# Variants of an antibody Fv against nuclear transport factor 2

Target, *Dictyostelium discoideum* nuclear transport factor 2: MQSVDPQVVGVGKQFVEHYYGIFDSNRAGLTQIYQQQTTLTWEGKFLSGADAIVKHIVELPFQQTNRKINSIDCQQTYQPGIMITVTGTLIIDGEAKNQLKFVQVFNLASNNGSFLLINDFFRLVLD

Starting Fv: VH: EVQLVQSGAEVKKPGESLKISCKASGYNFRNYWINWVRQMPGKGLEWMGRIYPGESDTNYAGKFKDQVTISADKSISTAYLQWSSLKASDTAMYYCARHYDESDGYFDYWGQGTLVTVSS VL: DIQMTQSPSSLSASVGDRVTITCRASQDIRNYLNWYQQKPGKAPKLLIYWASSLQTGVPSRFSGSGSGTDFTFTISSLQPEDIATYYCQQYKNLPYTFGQGTKVEIK

The two are predicted to dock like this:
Amino acid sequence: MQSVDPQVVGVGKQFVEHYYGIFDSNRAGLTQIYQQQTTLTWEGKFLSGADAIVKHIVELPFQQTNRKINSIDCQQTYQPGIMITVTGTLIIDGEAKNQLKFVQVFNLASNNGSFLLINDFFRLVLD
Amino acid sequence: EVQLVQSGAEVKKPGESLKISCKASGYNFRNYWINWVRQMPGKGLEWMGRIYPGESDTNYAGKFKDQVTISADKSISTAYLQWSSLKASDTAMYYCARHYDESDGYFDYWGQGTLVTVSS
Amino acid sequence: DIQMTQSPSSLSASVGDRVTITCRASQDIRNYLNWYQQKPGKAPKLLIYWASSLQTGVPSRFSGSGSGTDFTFTISSLQPEDIATYYCQQYKNLPYTFGQGTKVEIK
């Protein structure tokens, strides 16, 4: 394969925009995205299932977030699905001094013409 | 649904100031870049600059730097393009357009355009 | 600044014809190339990004190819609603720059 399938890139970018749209507006709404089978590793803490994952995210110690996305890379996976890597800067509570570089990896599994979030990795990138 | 709604057409004289607007809805305004694109009558498209409203971070094309000001008001999801002193050569259609990530400057949604006519 | 040169500047074709537009960059831009459609009196509409990726909701008769400095935009079977001016745009480096446009008309 000489390049990534455009449809794969389109689906992956739309997922990222949707996910962060919810995260940065109302994190409790992420219940629409996380499944019973989803696992999240958040800064090394492993969480399994939508309830545990959403509880963790809602309880994070910040009021508002927004983020400046640097890059979104997508590839089709063997199983099949889409692997998505996101880099950017998380901005906490509207404060420029509270900028945190991050990487997040999403693994979406194909399911009857749609995609489900199966794996999620979030890491702050330390200098 | 994503929308960028621009302010109405303007008829101005040389030397006057002007601020035109681009109001965003249907998405998280703070997470997207807003670009301004000029189209002079009968001509092609020219990128003028952009703003990331989350940080008020801006970039300008060299020919427009110090000629216009790009700004945003996050509280009302609105971006602005402003002249302190219009010239007849500023007569053009002005579009706003968004893009999501910093490395991928493709404009998936555009405003309807604002016609600015500068004549004496 | 990266200069973008489109060819031809205008063309006329019949409904059903294959239409090809080329875009040349003044330096290597890899795949950082978009194509837009602008109908008379309307804002531009994104058709293709990353040289060949079709934007959601865009008909499959539109396609793009190329990398580096030479790019091609194709309408496989021209339709009456495809009357427009088409622009390429590079986004490898700031400032973003557009080609001068190609006006497509029906014979």

All structures and effects on binding described here are computed, not measured.

## Heavy p.Glu55Thr

Heavy Glu55 (numbering is sequential along each chain) lies in CDR-H2, where it rests against target Ile91 and hydrogen-bonds to target Gln99. With p.Glu55Thr, the Fv is predicted to bind less readily, so the starting design remains the reference.

No reliable pose emerges. Threonine is short, branched and uncharged, and probably cannot replace the carboxylate.

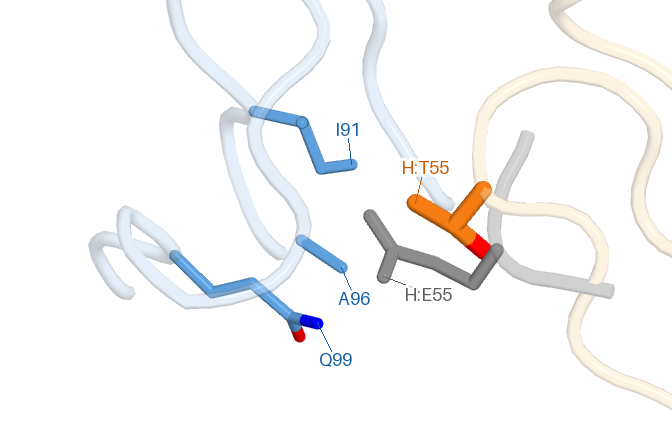
Heavy p.Glu55Thr beside target Ile91, Ala96 and Gln99, with the old side chain gray, the new one orange and target residues blue. Only one of the repeated predictions is pictured each time, with dashes for its possible hydrogen bonds; some don't hold up in repeat predictions, and the text doesn't count them.

## Heavy p.Arg30Ser/p.Tyr32Arg

In CDR-H1, heavy Arg30 lies against target Asn66, while heavy Tyr32 touches and hydrogen-bonds to target Glu17. As a result of p.Arg30Ser/p.Tyr32Arg, much predicted affinity is lost.

The complex cannot be modelled with confidence. Arginine might seem a natural partner for target Glu17, but it may not reproduce the fit of the tyrosine ring. Either mutation could be responsible.

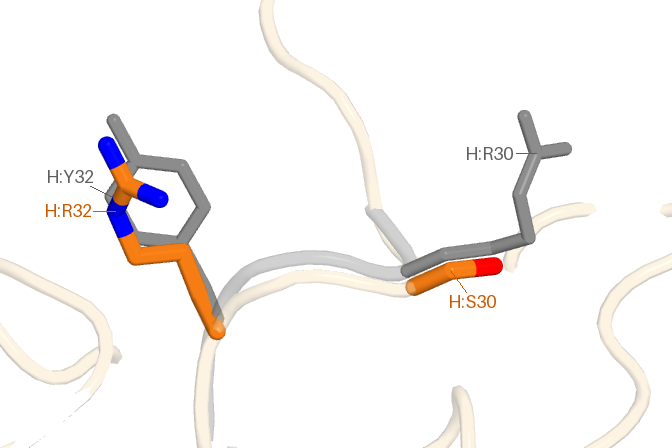
Heavy p.Arg30Ser/p.Tyr32Arg, with the reference superposed on the variant's pose.

## Heavy p.Arg30Thr/p.Glu55Asp

This variant shortens both heavy Arg30, which contacts target Asn66, and heavy Glu55, which meets target Ile91 and Gln99. The call for the pair is that predicted binding is up, and the variant becomes the reference.

Heavy Thr30 still touches target Asn66, and heavy Asp55 joins heavy Asp57 in forming a salt bridge with target Lys68. Elsewhere, heavy Lys74 gains a hydrogen bond to the backbone of target Gly94, while heavy Arg98 loses its salt bridge to target Glu17. The shorter acid plausibly sits better against the lysine, though neither mutation is tested alone.

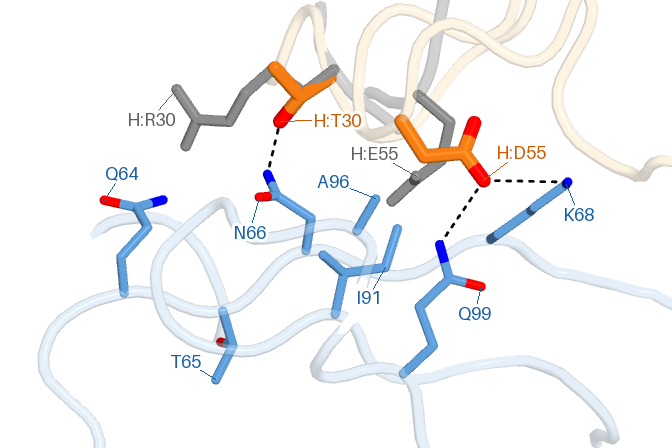
Heavy p.Arg30Thr/p.Glu55Asp with target Asn66, Lys68, Ile91 and Gln99.

## Heavy p.Asn28Lys/p.Glu102Trp

Heavy Asn28 in CDR-H1 only grazes target Tyr20, Gly21, Asp24 and Ser25. Heavy Glu102 in CDR-H3 pairs backbone to backbone with target Ile69. Carrying lysine and tryptophan instead, the Fv is expected to bind far less readily.

Its placement is uncertain. A bulky indole may disturb the pairing with the target strand, but the lysine's share is unknown.

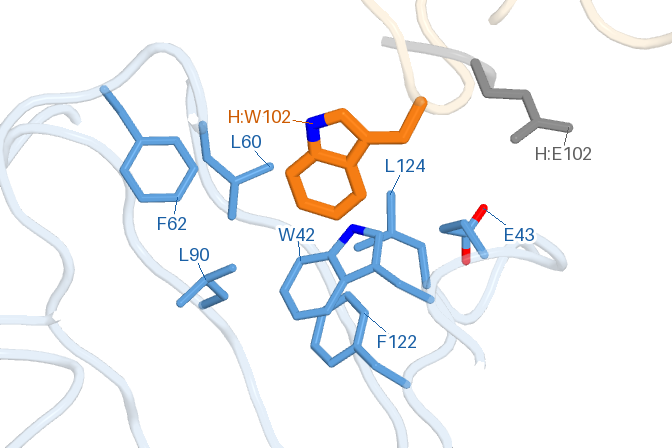
Heavy p.Glu102Trp, with the reference superposed on the variant's pose, near target Trp42, Glu43, Phe62 and Phe122.

## Heavy p.Asp55Glu/p.Tyr100Trp

Heavy Asp55 pairs with target Lys68, and heavy Tyr100 in CDR-H3 nestles against target Glu17, Ile69 and Ile72. As a result of enlarging both, computed affinity falls sharply.

No dependable structure results. Glutamate at heavy position 55 is compatible with the starting complex, so suspicion falls on tryptophan, which may be too large for the space between the target's helix and strand.

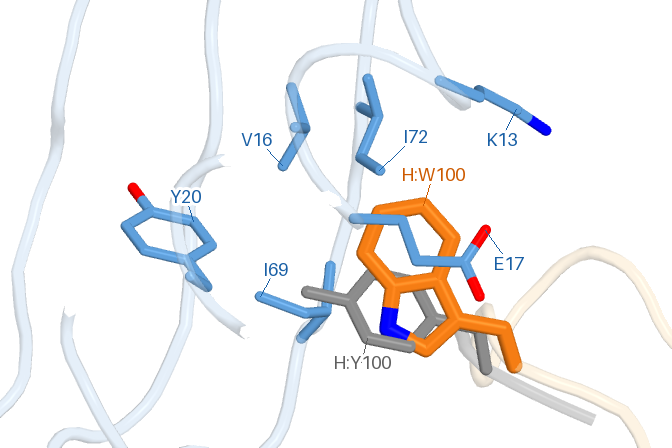
Heavy p.Tyr100Trp among target Lys13, Val16, Glu17, Tyr20, Ile69 and Ile72.

## Heavy p.Asp55Glu/p.Asp57Ala

Heavy Asp55 and Asp57 in CDR-H2 both form salt bridges with target Lys68. The call for p.Asp55Glu/p.Asp57Ala is that predicted binding is far down.

The new contacts cannot be assigned. Lengthening one acid and removing the other probably dismantles the charged cradle around the lysine.

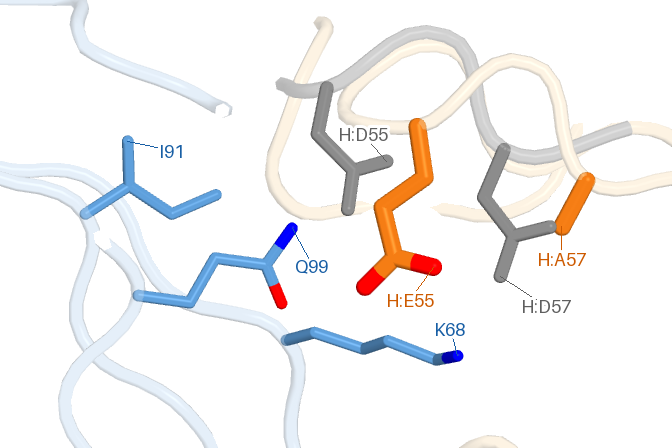
Heavy p.Asp55Glu/p.Asp57Ala with target Lys68, Ile91 and Gln99.

## Heavy p.Tyr32Asn/p.Glu102Leu

Heavy Tyr32 hydrogen-bonds to target Glu17, and the main chain of heavy Glu102 bonds to that of target Ile69. With p.Tyr32Asn/p.Glu102Leu, the modelled Fv binds far less readily.

It finds no convincing pose. Asparagine may be too short to reach target Glu17, and leucine removes a charge from CDR-H3. The effects cannot be separated.

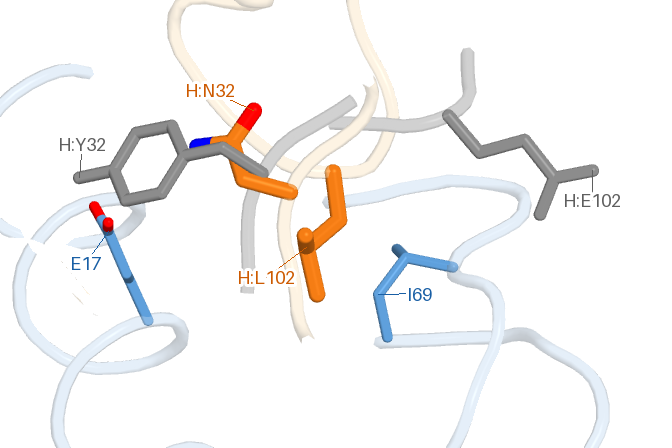
Heavy p.Tyr32Asn/p.Glu102Leu near target Glu17 and Ile69, with the reference superposed on the variant's pose.

## Heavy p.Asn28Arg/light p.Ser53Tyr

Heavy Asn28 skims the target helix around Asp24, while light Ser53 in CDR-L2 touches target Pro6. As a result of these mutations, predicted affinity is gained, and both pass into the reference.

Heavy Arg28 lies along target Asp24 and Ser25 and hydrogen-bonds to the backbone of the former. Light Tyr53 covers target Ser3, Pro6 and Val9. Heavy Asn31 gains a hydrogen bond to target Asn66, while heavy Lys74 and Asp101 give up contacts. The larger side chains appear to extend the interface at its edges, and either or both may account for the gain.

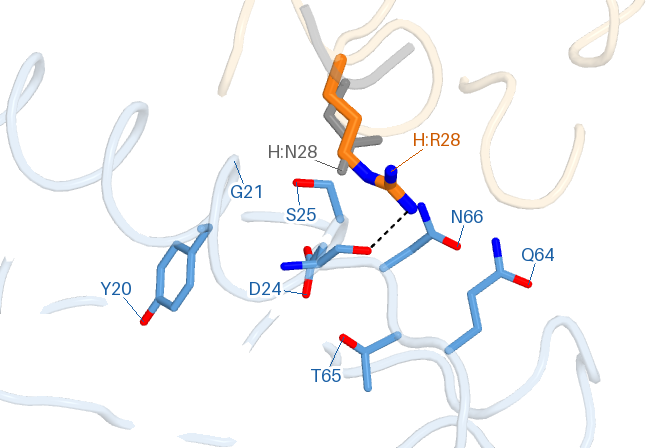
Heavy p.Asn28Arg with target Tyr20, Gly21, Asp24, Ser25 and Asn66.

## Heavy p.Thr30Gln

In the current reference, heavy Thr30 hydrogen-bonds to target Asn66. The call for p.Thr30Gln is that predicted binding is about flat, and threonine stays.

Glutamine rests against target Asn66, which gains a hydrogen bond with heavy Arg28 and loses one with heavy Asn31. These and other small exchanges seem to cancel.

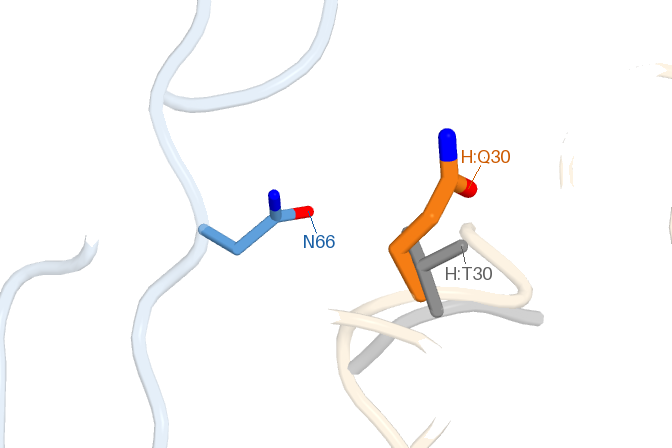
Heavy p.Thr30Gln beside target Asn66.

## Heavy p.Tyr32Asp/light p.Tyr53Ser

Heavy Tyr32 engages target Glu17 through packing and a hydrogen bond, and light Tyr53 spans target Ser3, Pro6 and Val9. With aspartate and serine in their places, the Fv is predicted to bind far less readily.

The pose is unresolved. Light Ser53 is tolerated in earlier references, so repulsion between heavy Asp32 and target Glu17 is the likelier main cause, perhaps compounded by the loss of both rings.

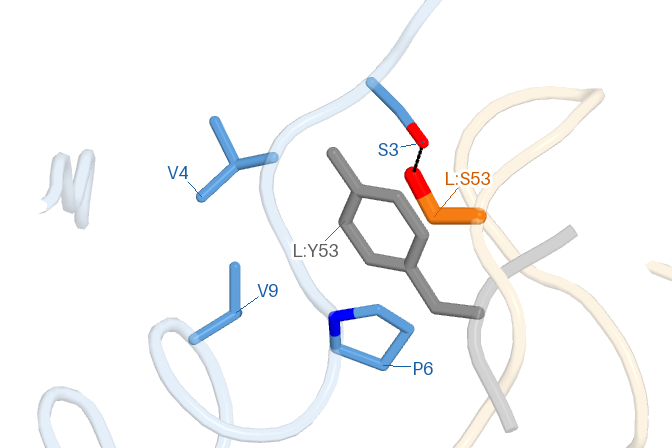
Light p.Tyr53Ser with target Ser3, Val4, Pro6 and Val9.

## Heavy p.Asp104Tyr

Heavy Asp104 in CDR-H3 forms a salt bridge with target Lys13. As a result of p.Asp104Tyr alone, a great deal of predicted affinity is gained, and this variant becomes the reference.

The tyrosine settles against target Val9 while its backbone hydrogen-bonds to target Lys13. The loop also adjusts: heavy Tyr100 reaches target Lys13, heavy Glu102 meets target Asn70, and heavy Ser103 moves a hydrogen bond from the backbone of target Asn70 to that of Ile72. Covering nonpolar surface is probably worth more here than the salt bridge, whose partners must shed water to pair.

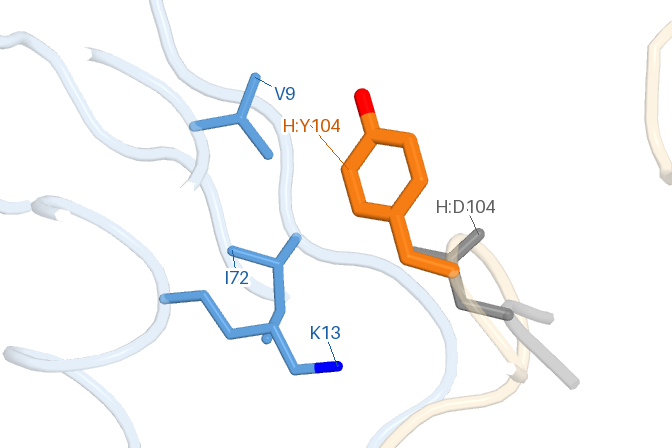
Heavy p.Asp104Tyr with target Val9, Lys13 and Ile72.

## Heavy p.Tyr100Val/p.Tyr106Trp

Heavy Tyr100 now contacts target Lys13, Val16, Glu17, Ile69 and Ile72. Heavy Tyr106, also in CDR-H3, leans on target Lys13 and hydrogen-bonds to it. Bearing valine and tryptophan, the Fv is expected to bind far less readily.

No trustworthy pose is obtained. Valine probably leaves a central gap, and tryptophan lacks the phenolic hydroxyl. Either could contribute.

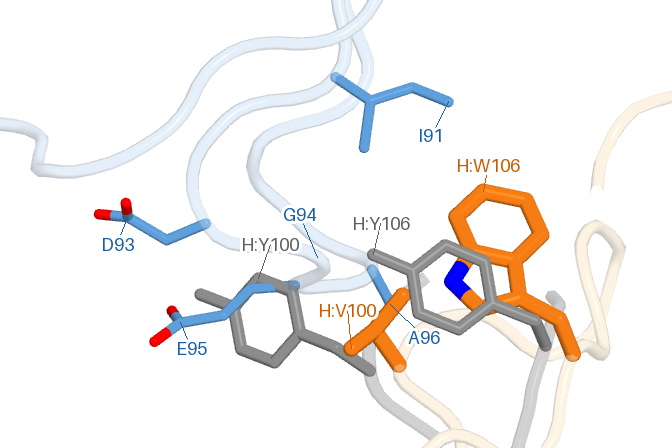
Heavy p.Tyr100Val/p.Tyr106Trp, with the reference superposed on the variant's pose, near target Ile91 and Asp93 to Ala96.

## Heavy p.Asp55Gln

Heavy Asp55 pairs with target Lys68, touches target Ile91 and hydrogen-bonds to target Gln99. The call for p.Asp55Gln is that predicted binding is slightly down.

Glutamine lies against target Ile91 and Ala96 but makes neither polar interaction. That packing, along with a restored salt bridge between heavy Arg98 and target Glu17, may cushion the loss.

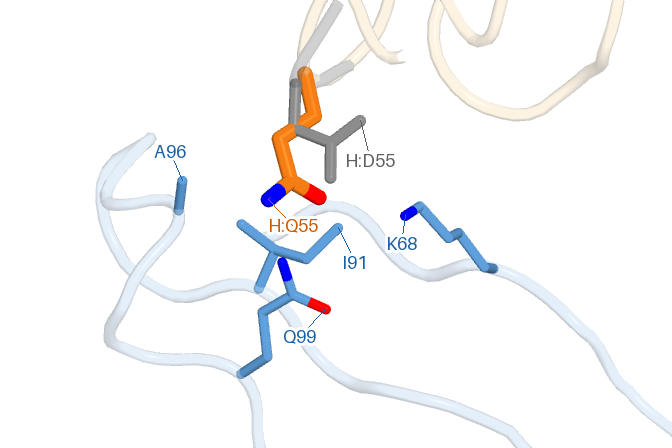
Heavy p.Asp55Gln with target Lys68, Ile91, Ala96 and Gln99.

## Heavy p.Glu102Met

Heavy Glu102 makes main-chain hydrogen bonds with target Ile69 and Asn70 and rests against the latter. As a result of p.Glu102Met, much computed affinity is lost.

Methionine keeps all of those interactions, so its own contacts do not explain the result. Heavy Tyr100 loses its packing against target Lys13, and heavy Tyr106 its hydrogen bond to that residue. The glutamate may therefore act indirectly, through its charge or the shape of the loop.

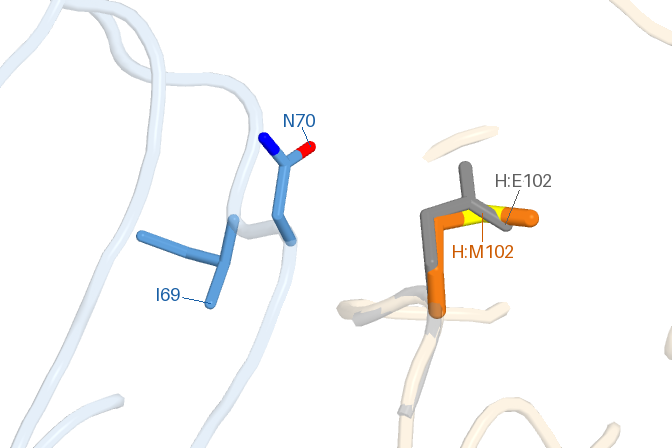
Heavy p.Glu102Met beside target Ile69 and Asn70.

## The final design and what the target asks of a binder

The best design combines heavy p.Asn28Arg/p.Arg30Thr/p.Glu55Asp/p.Asp104Tyr with light p.Ser53Tyr. Its interface is confidently modelled, and it is predicted to bind far better than the starting Fv.

Final Fv: VH: EVQLVQSGAEVKKPGESLKISCKASGYRFTNYWINWVRQMPGKGLEWMGRIYPGDSDTNYAGKFKDQVTISADKSISTAYLQWSSLKASDTAMYYCARHYDESYGYFDYWGQGTLVTVSS VL: DIQMTQSPSSLSASVGDRVTITCRASQDIRNYLNWYQQKPGKAPKLLIYWASYLQTGVPSRFSGSGSGTDFTFTISSLQPEDIATYYCQQYKNLPYTFGQGTKVEIK

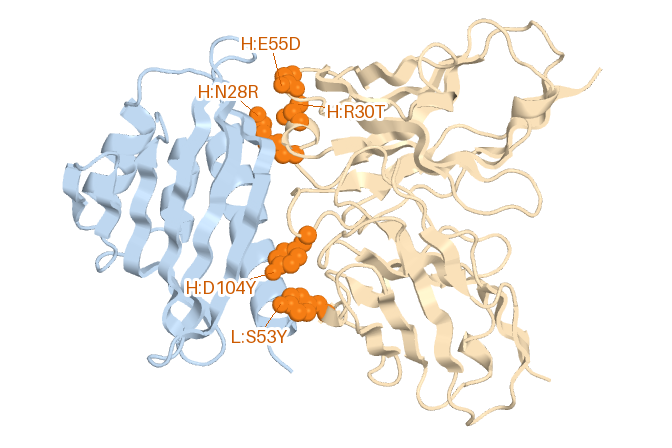
The whole final complex, with the target pale blue, the Fv pale orange and side chains that differ from the start as orange spheres.

The predictions favor a CDR-H3 whose backbone pairs with target Ile69 and Asn70, with glutamate kept at heavy position 102. Around this pairing they favor tyrosines: heavy Tyr100 between helix and strand, heavy Tyr32 at target Glu17, heavy Tyr106 at target Lys13 and, most clearly, heavy Tyr104 on target Val9.

Target Lys68 appears best served by aspartates at heavy positions 55 and 57. At the edges, heavy Arg28 and light Tyr53 are favored as a pair, while heavy position 30 accepts threonine or glutamine about equally.

The predictions disfavor a hydrophobic residue at heavy position 102 and threonine at heavy position 55. On the weaker evidence of paired mutations, they also argue against replacing heavy Tyr32, resizing heavy Tyr100 or removing the acid at heavy position 57.